Substitutions in a minibinder against a beta-hydroxyacid dehydrogenase

The target was a 3-hydroxyisobutyrate dehydrogenase-like beta-hydroxyacid dehydrogenase from Alphaproteobacteria.

Target sequence: MSKTIAILAPGAMGGAVARRLVEHGARVLTSLDGRSEATRKRAAEAGMVGADDNQIAGADIILSIVPPGEAVALAERLAALIVRRDKKPIVVDCNAVNVDTVQRIEEIIGSAQAPFVDGGIIGFPPQPGGKSPAFYVCGEHAKDVAVLKDFGLDVRIVEGPVGAASALKMSYAGIVKGLAGIGSAMVVAATKAGAADALRNELALSQPAILARLDFALPDMIPKA

Starting binder sequence: NKFQEILDWLNGVDDSKFDDEQKFVLGVLKFLFKIVPKTFKDDFGMDKKDVNIIKKVLEKLLQ

The two are predicted to dock like this:
């Protein structure tokens, strides 16, 4: 069964997700109006089809994957395109937004009477032959986008209202980036106190997952000198 | 104390163009680093290179 999916915009994550969807048999649309030649080439290499507003609004699913600060404005644009259509696309916000923001986006999309899904992406852009990042989805219509599993996305439904997937993403970021931040200071402190090797050895024994996270944050452990 | 220098730097980060996640992560880092100077009053002879290593990590986390 084929699906038409619109992805806005064709950036690093949007393009990589699009390529994966196309490789698994989806038709993926994007907007190239006013975009650079480099962006147009990137979209074409991902197998995306440049589309006008009517074609985008006619998609089965629209994924919003845009730069910081553009999520609300894109929702307003999409609502204006969708409001007069009889058949409504499912709109998924996949952006790094807080709970209040995604609830505002739900209201905007709801004003156009389109189904809305709160999404959160955890992981790096998918590489060819690699794994999908986790697409956490929640809200009344979340199960309707589970079909994206058939096109190679790792879709995971979170029980909860719109806001839950965004809260999950924010909580995850706080834990992971908080650990990396404070961990870097503790590693440097241990190094200056003469305890770097002992700390690394203890973490390797008792907390190997934490050590791996710290090694990722500090790939060049400069205090070794 | 060099740990206090890092906290002062975090408190001075311009967040006017940050998205919601970046602002939240900055808040988490400020909170965690508020404790560090009180606990490690002796910064173990940290120098400017050590401070810059930590700042580089924090900058990357705020991207």
């Amino acid at each position: 069964m084929s699906k038409t999916i619109a992805i806005l915009a064709p950036g690093a994550m949007g393009g990589a997700v699009a390529r994966r969807l196309v490789e698994h048999g989806a038709r993926v649309l994007t907007s190239l109006d006013g975009r650079s030649e480099a962006t147009r080439k990137r979209a074409a290499e991902a197998g995306m089809v440049g589309a006008d507003d009517n074609q985008i609004a006619g998609a089965d699913i629209i994924l919003s994957i845009v730069p910081p600060g553009e999520a609300v404005a894109l929702a307003e644009r999409l609502a204006a395109l969708i409001v007069r259509r009889d058949k409504k696309p499912i709109v998924v916000d996949c952006n790094a937004v807080n709970v209040d923001t995604v609830q505002r986006i739900e209201e905007i999309i709801g004003s156009a009477q389109a189904p809305f899904v709160d999404g959160g992406i955890i992981g790096f852009p998918p590489q060819p032959g690699g794994k999908s990042p986790a697409f956490y989805v929640c809200g009344e219509h979340a199960k309707d986008v589970a079909v994206l599993k058939d096109f190679g996305l790792d879709v995971r439904i979170v029980e909860g209202p719109v806001g839950a997937a965004s809260a999950l993403k924010m909580s995850y970021a706080g834990i992971v980036k908080g650990l990396a931040g404070i961990g870097s200071a503790m590693v440097v402190a241990a190094t200056k106190a003469g305890a770097a090797d002992a700390l690394r050895n203890e973490l390797a024994l008792s907390q190997p997952a934490i050590l791996a996270r710290l090694d990722f944050a500090l790939p060049d452990m400069i205090p070794k000198a | 104390n060099k740990f206090q220098e890092i906290l002062d730097w975090l408190n001075g980060v311009d967040d006017s163009k940050f998205d919601d996640e970046q602002k939240f992560v900055l808040g988490v880092l400020k909170f965690l680093f508020k404790i560090v100077p009180k606990t490690f009053k002796d910064d173990f002879g940290m120098d400017k290179k050590d401070v810059n290593i930590i700042k580089k990590v924090l900058e990357k986390l705020l991207q």

Binding was never measured, and all structures and outcomes described here were computational predictions.

The first variant combined Asp20Asn, Glu21Asp and Val25Ile and was predicted to bind worse than the starting design, which remained the incumbent. All three positions lay in the binder's second helix. Asp20 had hydrogen bonded to target Asn98 and Thr101, Glu21 had formed a salt bridge with target Lys177, and Val25 had rested against that lysine. The variant could not be placed reliably on the target. A shorter acid at position 21 may have reached the lysine less easily, but no substitution was tested alone.

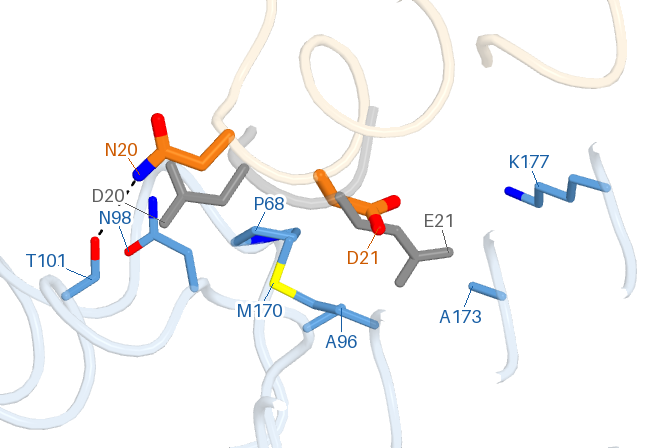
Glu21Asp and Asp20Asn near target Asn98, Thr101 and Lys177, with old side chains gray, new ones orange and target residues blue. Throughout, dashed lines are the polar contacts of just the one model drawn; some don't hold up in repeat predictions, and the text doesn't count them.

Val25Asp alone was expected to reduce affinity greatly. Valine had offered a nonpolar surface to target Lys177, and with aspartate the binding geometry became uncertain. Although an acid beside a lysine can look attractive, much of a lysine side chain is hydrocarbon, and the cost of partly burying a carboxylate probably outweighed any attraction.

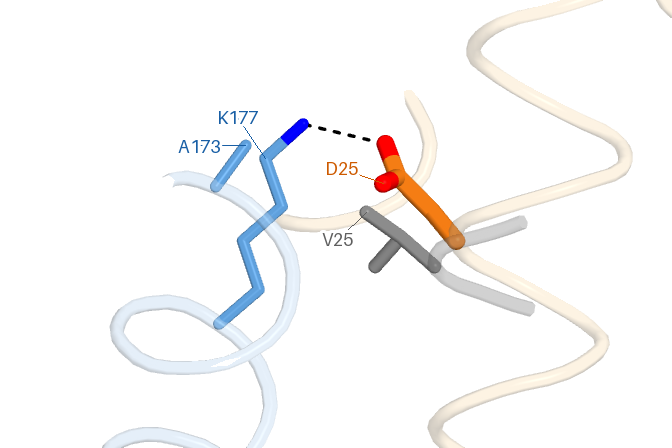
Val25Asp beside target Ala173 and Lys177.

A variant carrying Glu21Phe, Val25Asp and Phe44Asp was far inferior by the score. It removed the acid paired with target Lys177 and put a charge in the binder loop where Phe44 had covered target Ala189, Lys192 and Ala193. No dependable complex emerged. Because Val25Asp had been very damaging by itself, the result said little about the other two substitutions.

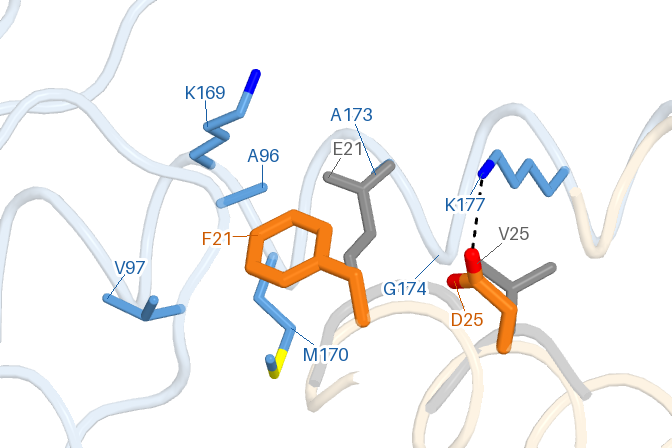
Glu21Phe and Val25Asp with target Ala96, Met170, Ala173 and Lys177.

Together, Glu21Lys, Phe40Leu and Phe44Ser were predicted to be deleterious. The new contacts could not be established. Charge reversal at position 21 may have turned attraction to target Lys177 into repulsion, while the smaller side chains may have covered less of target Met186 and Ala189, previously met by binder Phe40 in the third helix and Phe44, respectively.

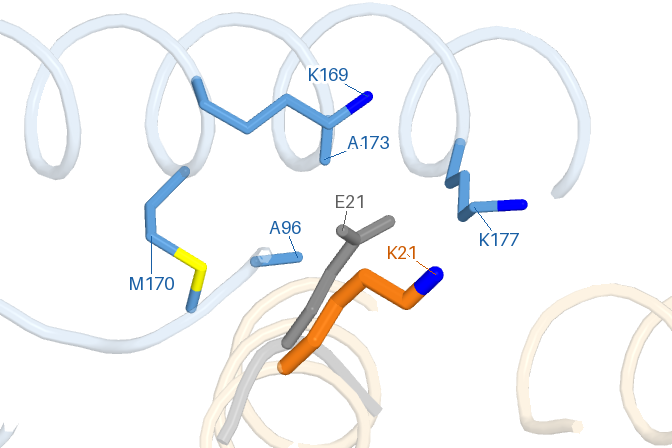
Glu21Lys among target Lys169, Met170, Ala173 and Lys177.

With Leu29Gln, Phe44Gln and Leu61Glu, the design was expected to be a much weaker binder. Leu29, in the second helix, had only grazed target Lys177, Gly178 and Gly181, whereas Leu61, in the fourth, had lain against target Lys177 and Ala180. The variant had no well-defined position on the target. Each substitution replaced a hydrophobic side chain with a polar one, plausibly a poor match for this largely nonpolar helical surface.

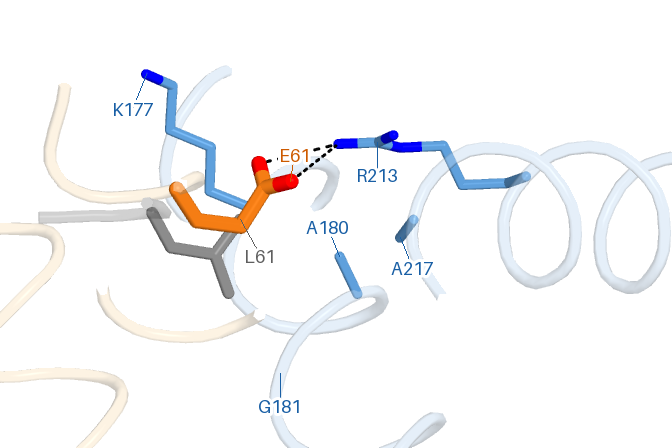
Leu61Glu near target Lys177, Ala180 and Arg213.

The combination of Asp20Thr, Phe44Tyr and Leu58Asn was predicted to bind far worse. Asp20 had supplied hydrogen bonds to target Asn98 and Thr101, and Leu58 in the fourth helix had covered target Gly181. Glycine leaves a shallow hollow on a helix, which leucine probably filled better than asparagine could. The modelled complex was too uncertain to confirm this or to reveal the effect of the added hydroxyl at position 44.

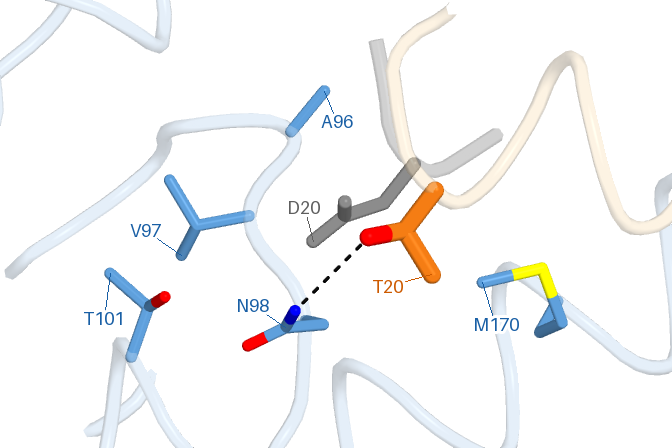
Asp20Thr with target Val97, Asn98 and Thr101.

Lys49Asp was predicted to be neutral and was not retained. Neither residue at this fourth-helix position made a persistent contact with the target, which probably explained the tolerance of charge reversal. Elsewhere, binder Val57 gained a contact with target Ala217, without evident benefit.

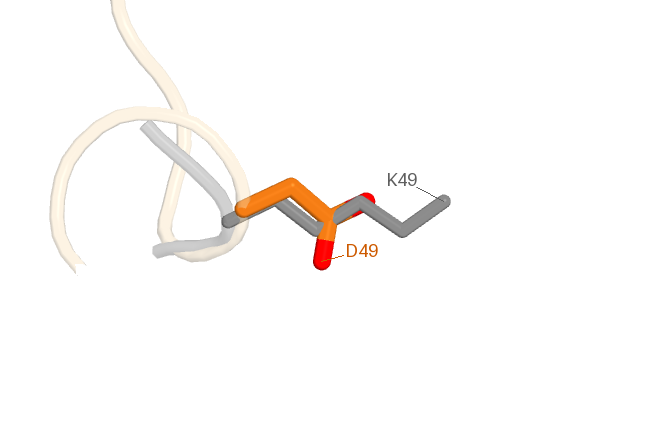
Lys49Asp, with no target residue near enough to be drawn.

A large loss of affinity was expected from Asp50Val. Although next to the tolerant position 49, Asp50 faced the target, touching Val188 and forming a salt bridge with Lys192. Valine could not keep that charge pair, and the binder's placement became unreliable. This single substitution suggested that the aspartate was an important anchor.

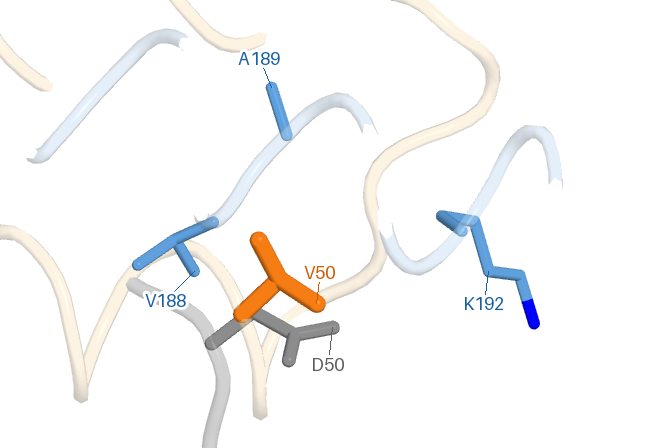
Asp50Val beside target Val188, Ala189 and Lys192.

Introducing Asp20Ile, Phe40Tyr and Val57Ile gave a variant that was far inferior by the score. Isoleucine could not reproduce the side-chain hydrogen bonds of Asp20, and tyrosine added a hydroxyl to the ring that had met target Met186. In the fourth helix, Val57 had fitted against target Ser184 and Leu218, where extra bulk may have been unwelcome. Without a trustworthy arrangement of the two chains, these explanations remained conjectural.

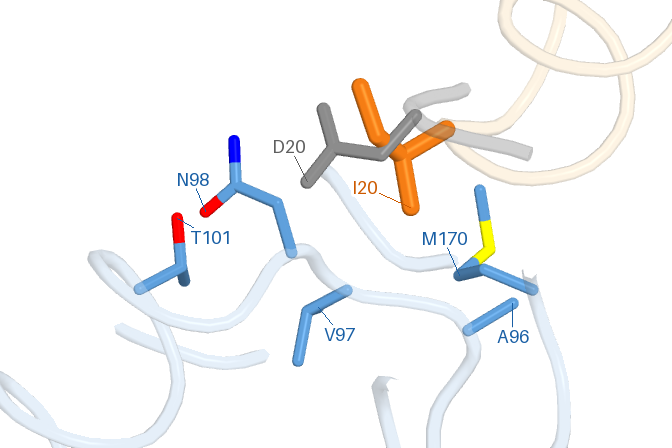
Asp20Ile near target Val97, Asn98 and Thr101.

Asp19Ser was expected to enhance affinity, and this variant became the incumbent. In the loop before the second helix, serine touched target Pro68 as aspartate had, while binder Val25 gained a contact with target Ala173. A small, uncharged residue may have suited the proline better, or eased repulsion from the binder's neighboring Asp20 and Glu21.

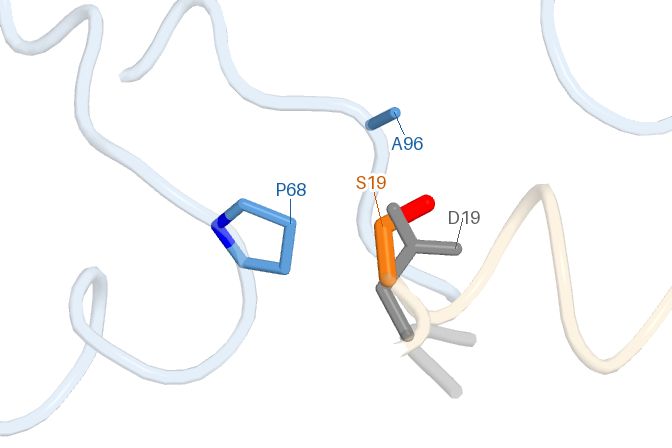
Asp19Ser with target Pro68 and Ala96.

On the Ser19 background, Phe3Trp was predicted to be neutral, leaving the incumbent unchanged. Phenylalanine in the first helix had contacted target Ala189, and the larger tryptophan reached target Ala185 as well. The broader contact was not enough to improve the prediction.

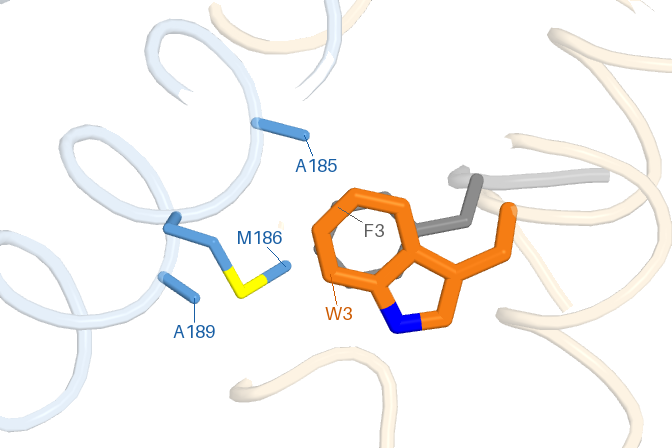
Phe3Trp beside target Ala185, Met186 and Ala189.

When Phe3Trp was combined with Thr39Ser and Met46Leu, the variant was superior by the score, and all three substitutions were carried forward. Trp3 now met target Met186 in addition to Ala185 and Ala189. Leu46 preserved the loop's contact with target Val188, and position 39 in the third helix had no lasting target contact with either side chain. Binder Asp47 gained a salt bridge with target Lys192, while binder Phe44 lost contact with that lysine and Val36 with target Met186. Since Phe3Trp alone had been neutral, the gain presumably required at least one of the other substitutions, perhaps through an adjustment of the loop.

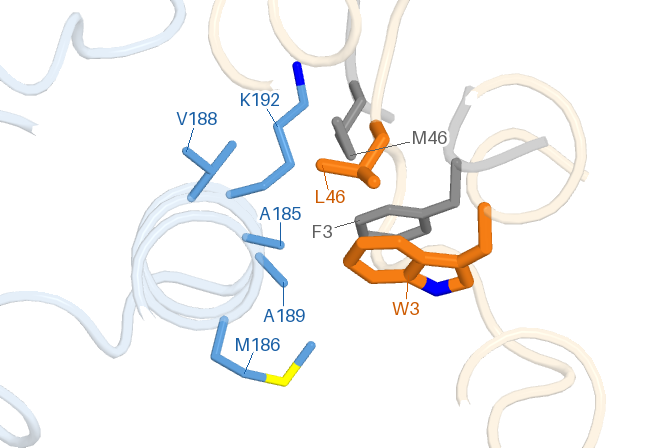
Phe3Trp and Met46Leu with target Ala185, Met186, Val188, Ala189 and Lys192.

The variant bearing Glu21Tyr, Gln22Asn and Phe44Ile was expected to be a stronger binder and replaced the incumbent. In the preceding incumbent, Glu21 had formed salt bridges with target Lys169 and Lys177 and a backbone hydrogen bond with target Ala96. Tyrosine gave these up but stayed in contact with target Ala96, Met170 and Ala173 and lay against Lys177, suggesting that an aromatic ring could serve here in place of a charge. Asn22 lost the glutamine's marginal contact with target Pro68, and Ile44 kept the contact with target Ala189.

Elsewhere, binder Val36 regained target Met186 and binder Phe40 reached target Ala189, while binder Trp3, Val25 and Leu46 lost contact with target Met186, Ala173 and Val188, respectively. The benefit could not be assigned to any one substitution.

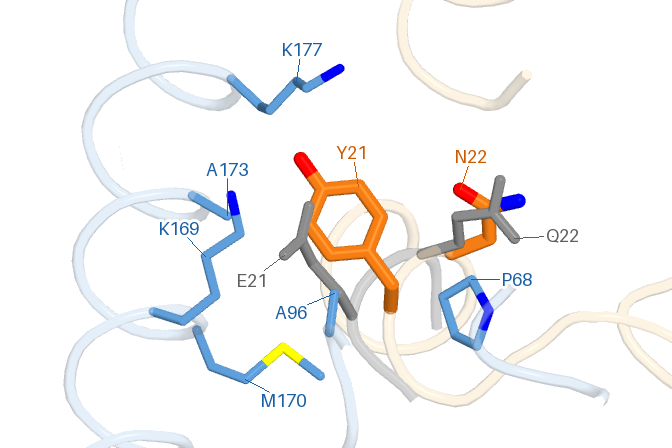
Glu21Tyr and Gln22Asn among target Pro68, Ala96, Met170, Ala173 and Lys177.

Ile53Trp was predicted to be strongly deleterious. Isoleucine in the fourth helix had touched target Met221, and tryptophan extended to target Ser184, Val188 and Leu218 as well. The added contacts did not explain the loss. One possibility was that the indole crowded a surface already occupied by binder Asp50, Ile54 and Val57.

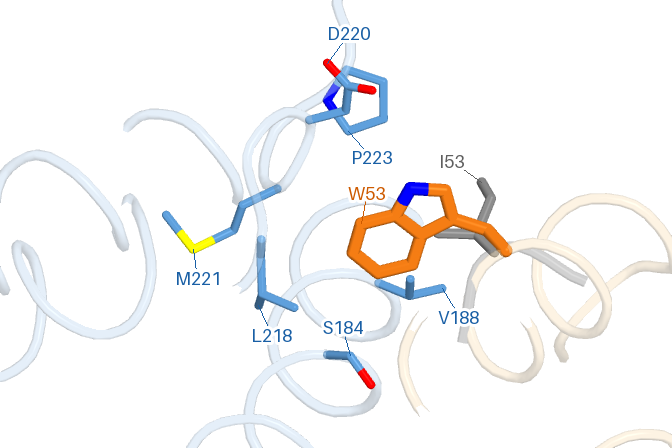
Ile53Trp near target Ser184, Val188, Leu218 and Met221.

Val13Ile, Leu29Phe and Ile44Phe were together expected to reduce affinity sharply. Loop position 13 remained without a stable target contact, Phe29 skimmed the same target residues as leucine, and the restored Phe44 still met target Ala189. Binder Tyr21 lost contact with target Met170, whereas the backbone of binder Leu61 gained a hydrogen bond to target Lys177. These modest changes did not readily account for so large an effect.

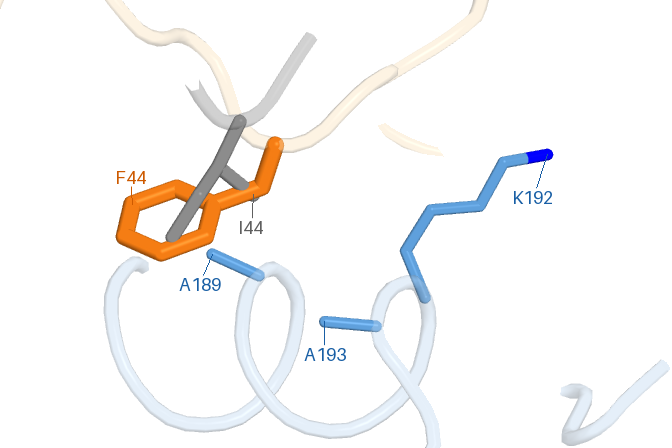
Ile44Phe beside target Ala189, Lys192 and Ala193.

With Leu29Phe alone, the design was predicted to bind worse than the incumbent. Phenylalanine again made only glancing contact with target Lys177, Gly178 and Gly181, and the hydrogen bond from the binder's Leu61 backbone reappeared. The ring may have been awkward to accommodate so near the target helix. The loss was smaller than in the preceding variant, implying that Val13Ile, Ile44Phe or both had added to the damage there.

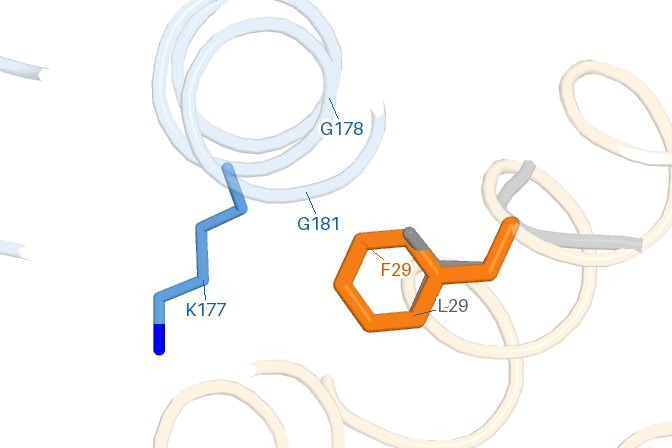
Leu29Phe with target Lys177, Gly178 and Gly181.

A variant containing Val36Leu, Val57Ser and Leu61Gln was expected to be a far weaker binder. The contact at loop position 36 shifted from target Met186 to Ile182. Ser57 traded valine's packing against target Ser184 and Leu218 for hydrogen bonds to Ser184 and the Ala217 backbone, while Gln61 stayed against target Lys177 and Ala180. Binder Tyr21 also reached target Lys169, and binder Lys60 touched target Phe216 and hydrogen bonded to its backbone. The new polar interactions probably failed to repay the loss of hydrophobic burial, although the substitutions were not separated.

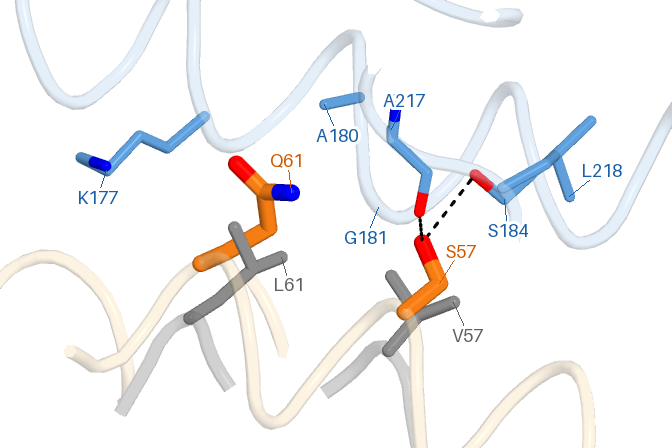
Val57Ser and Leu61Gln near target Lys177, Ala180, Ser184, Ala217 and Leu218.

The best design overall carried Phe3Trp, Asp19Ser, Glu21Tyr, Gln22Asn, Thr39Ser, Phe44Ile and Met46Leu. It was predicted to bind far better than the starting design, and its interface was modelled with confidence.

Final binder sequence: NKWQEILDWLNGVDDSKFSDYNKFVLGVLKFLFKIVPKSFKDDIGLDKKDVNIIKKVLEKLLQ

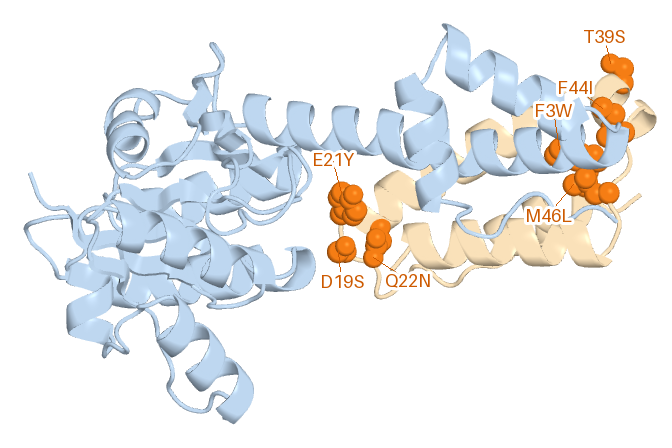
The whole final complex, with the target pale blue, the binder pale orange and side chains that differ from the start as orange spheres.

Taken together, the predictions favored a binder that covered the target's helical surface from Met170 to Ala189 with hydrophobic side chains. Binder Phe24, Val25, Leu32, Phe33, Val36, Phe40, Ile54, Leu58 and Leu61 provided much of this cover, with Ile53 and Val57 extending it to target Met221 and Leu218. Several of these positions were never varied, so their roles were inferred from contacts alone. At the edges, the favored designs kept binder Asp20 for hydrogen bonds to target Asn98 and Thr101, and Asp50, later joined by Asp47, for pairing with target Lys192. A small, neutral serine was preferred to aspartate at binder position 19. Aromatic Trp3 and Tyr21 and aliphatic Ile44 were supported only as parts of combinations.

The predictions disfavored an acid at binder position 25, replacement of the acid at 50 with valine, and bulky aromatic residues at 29 and 53. Polar replacements at 44, 57, 58 and 61 and substitutions of Asp20 occurred only in unfavorable combinations, making them risky rather than individually excluded. Additional contacts or hydrogen bonds did not by themselves raise predicted affinity, which appeared to depend more on well-fitting nonpolar side chains between polar anchors.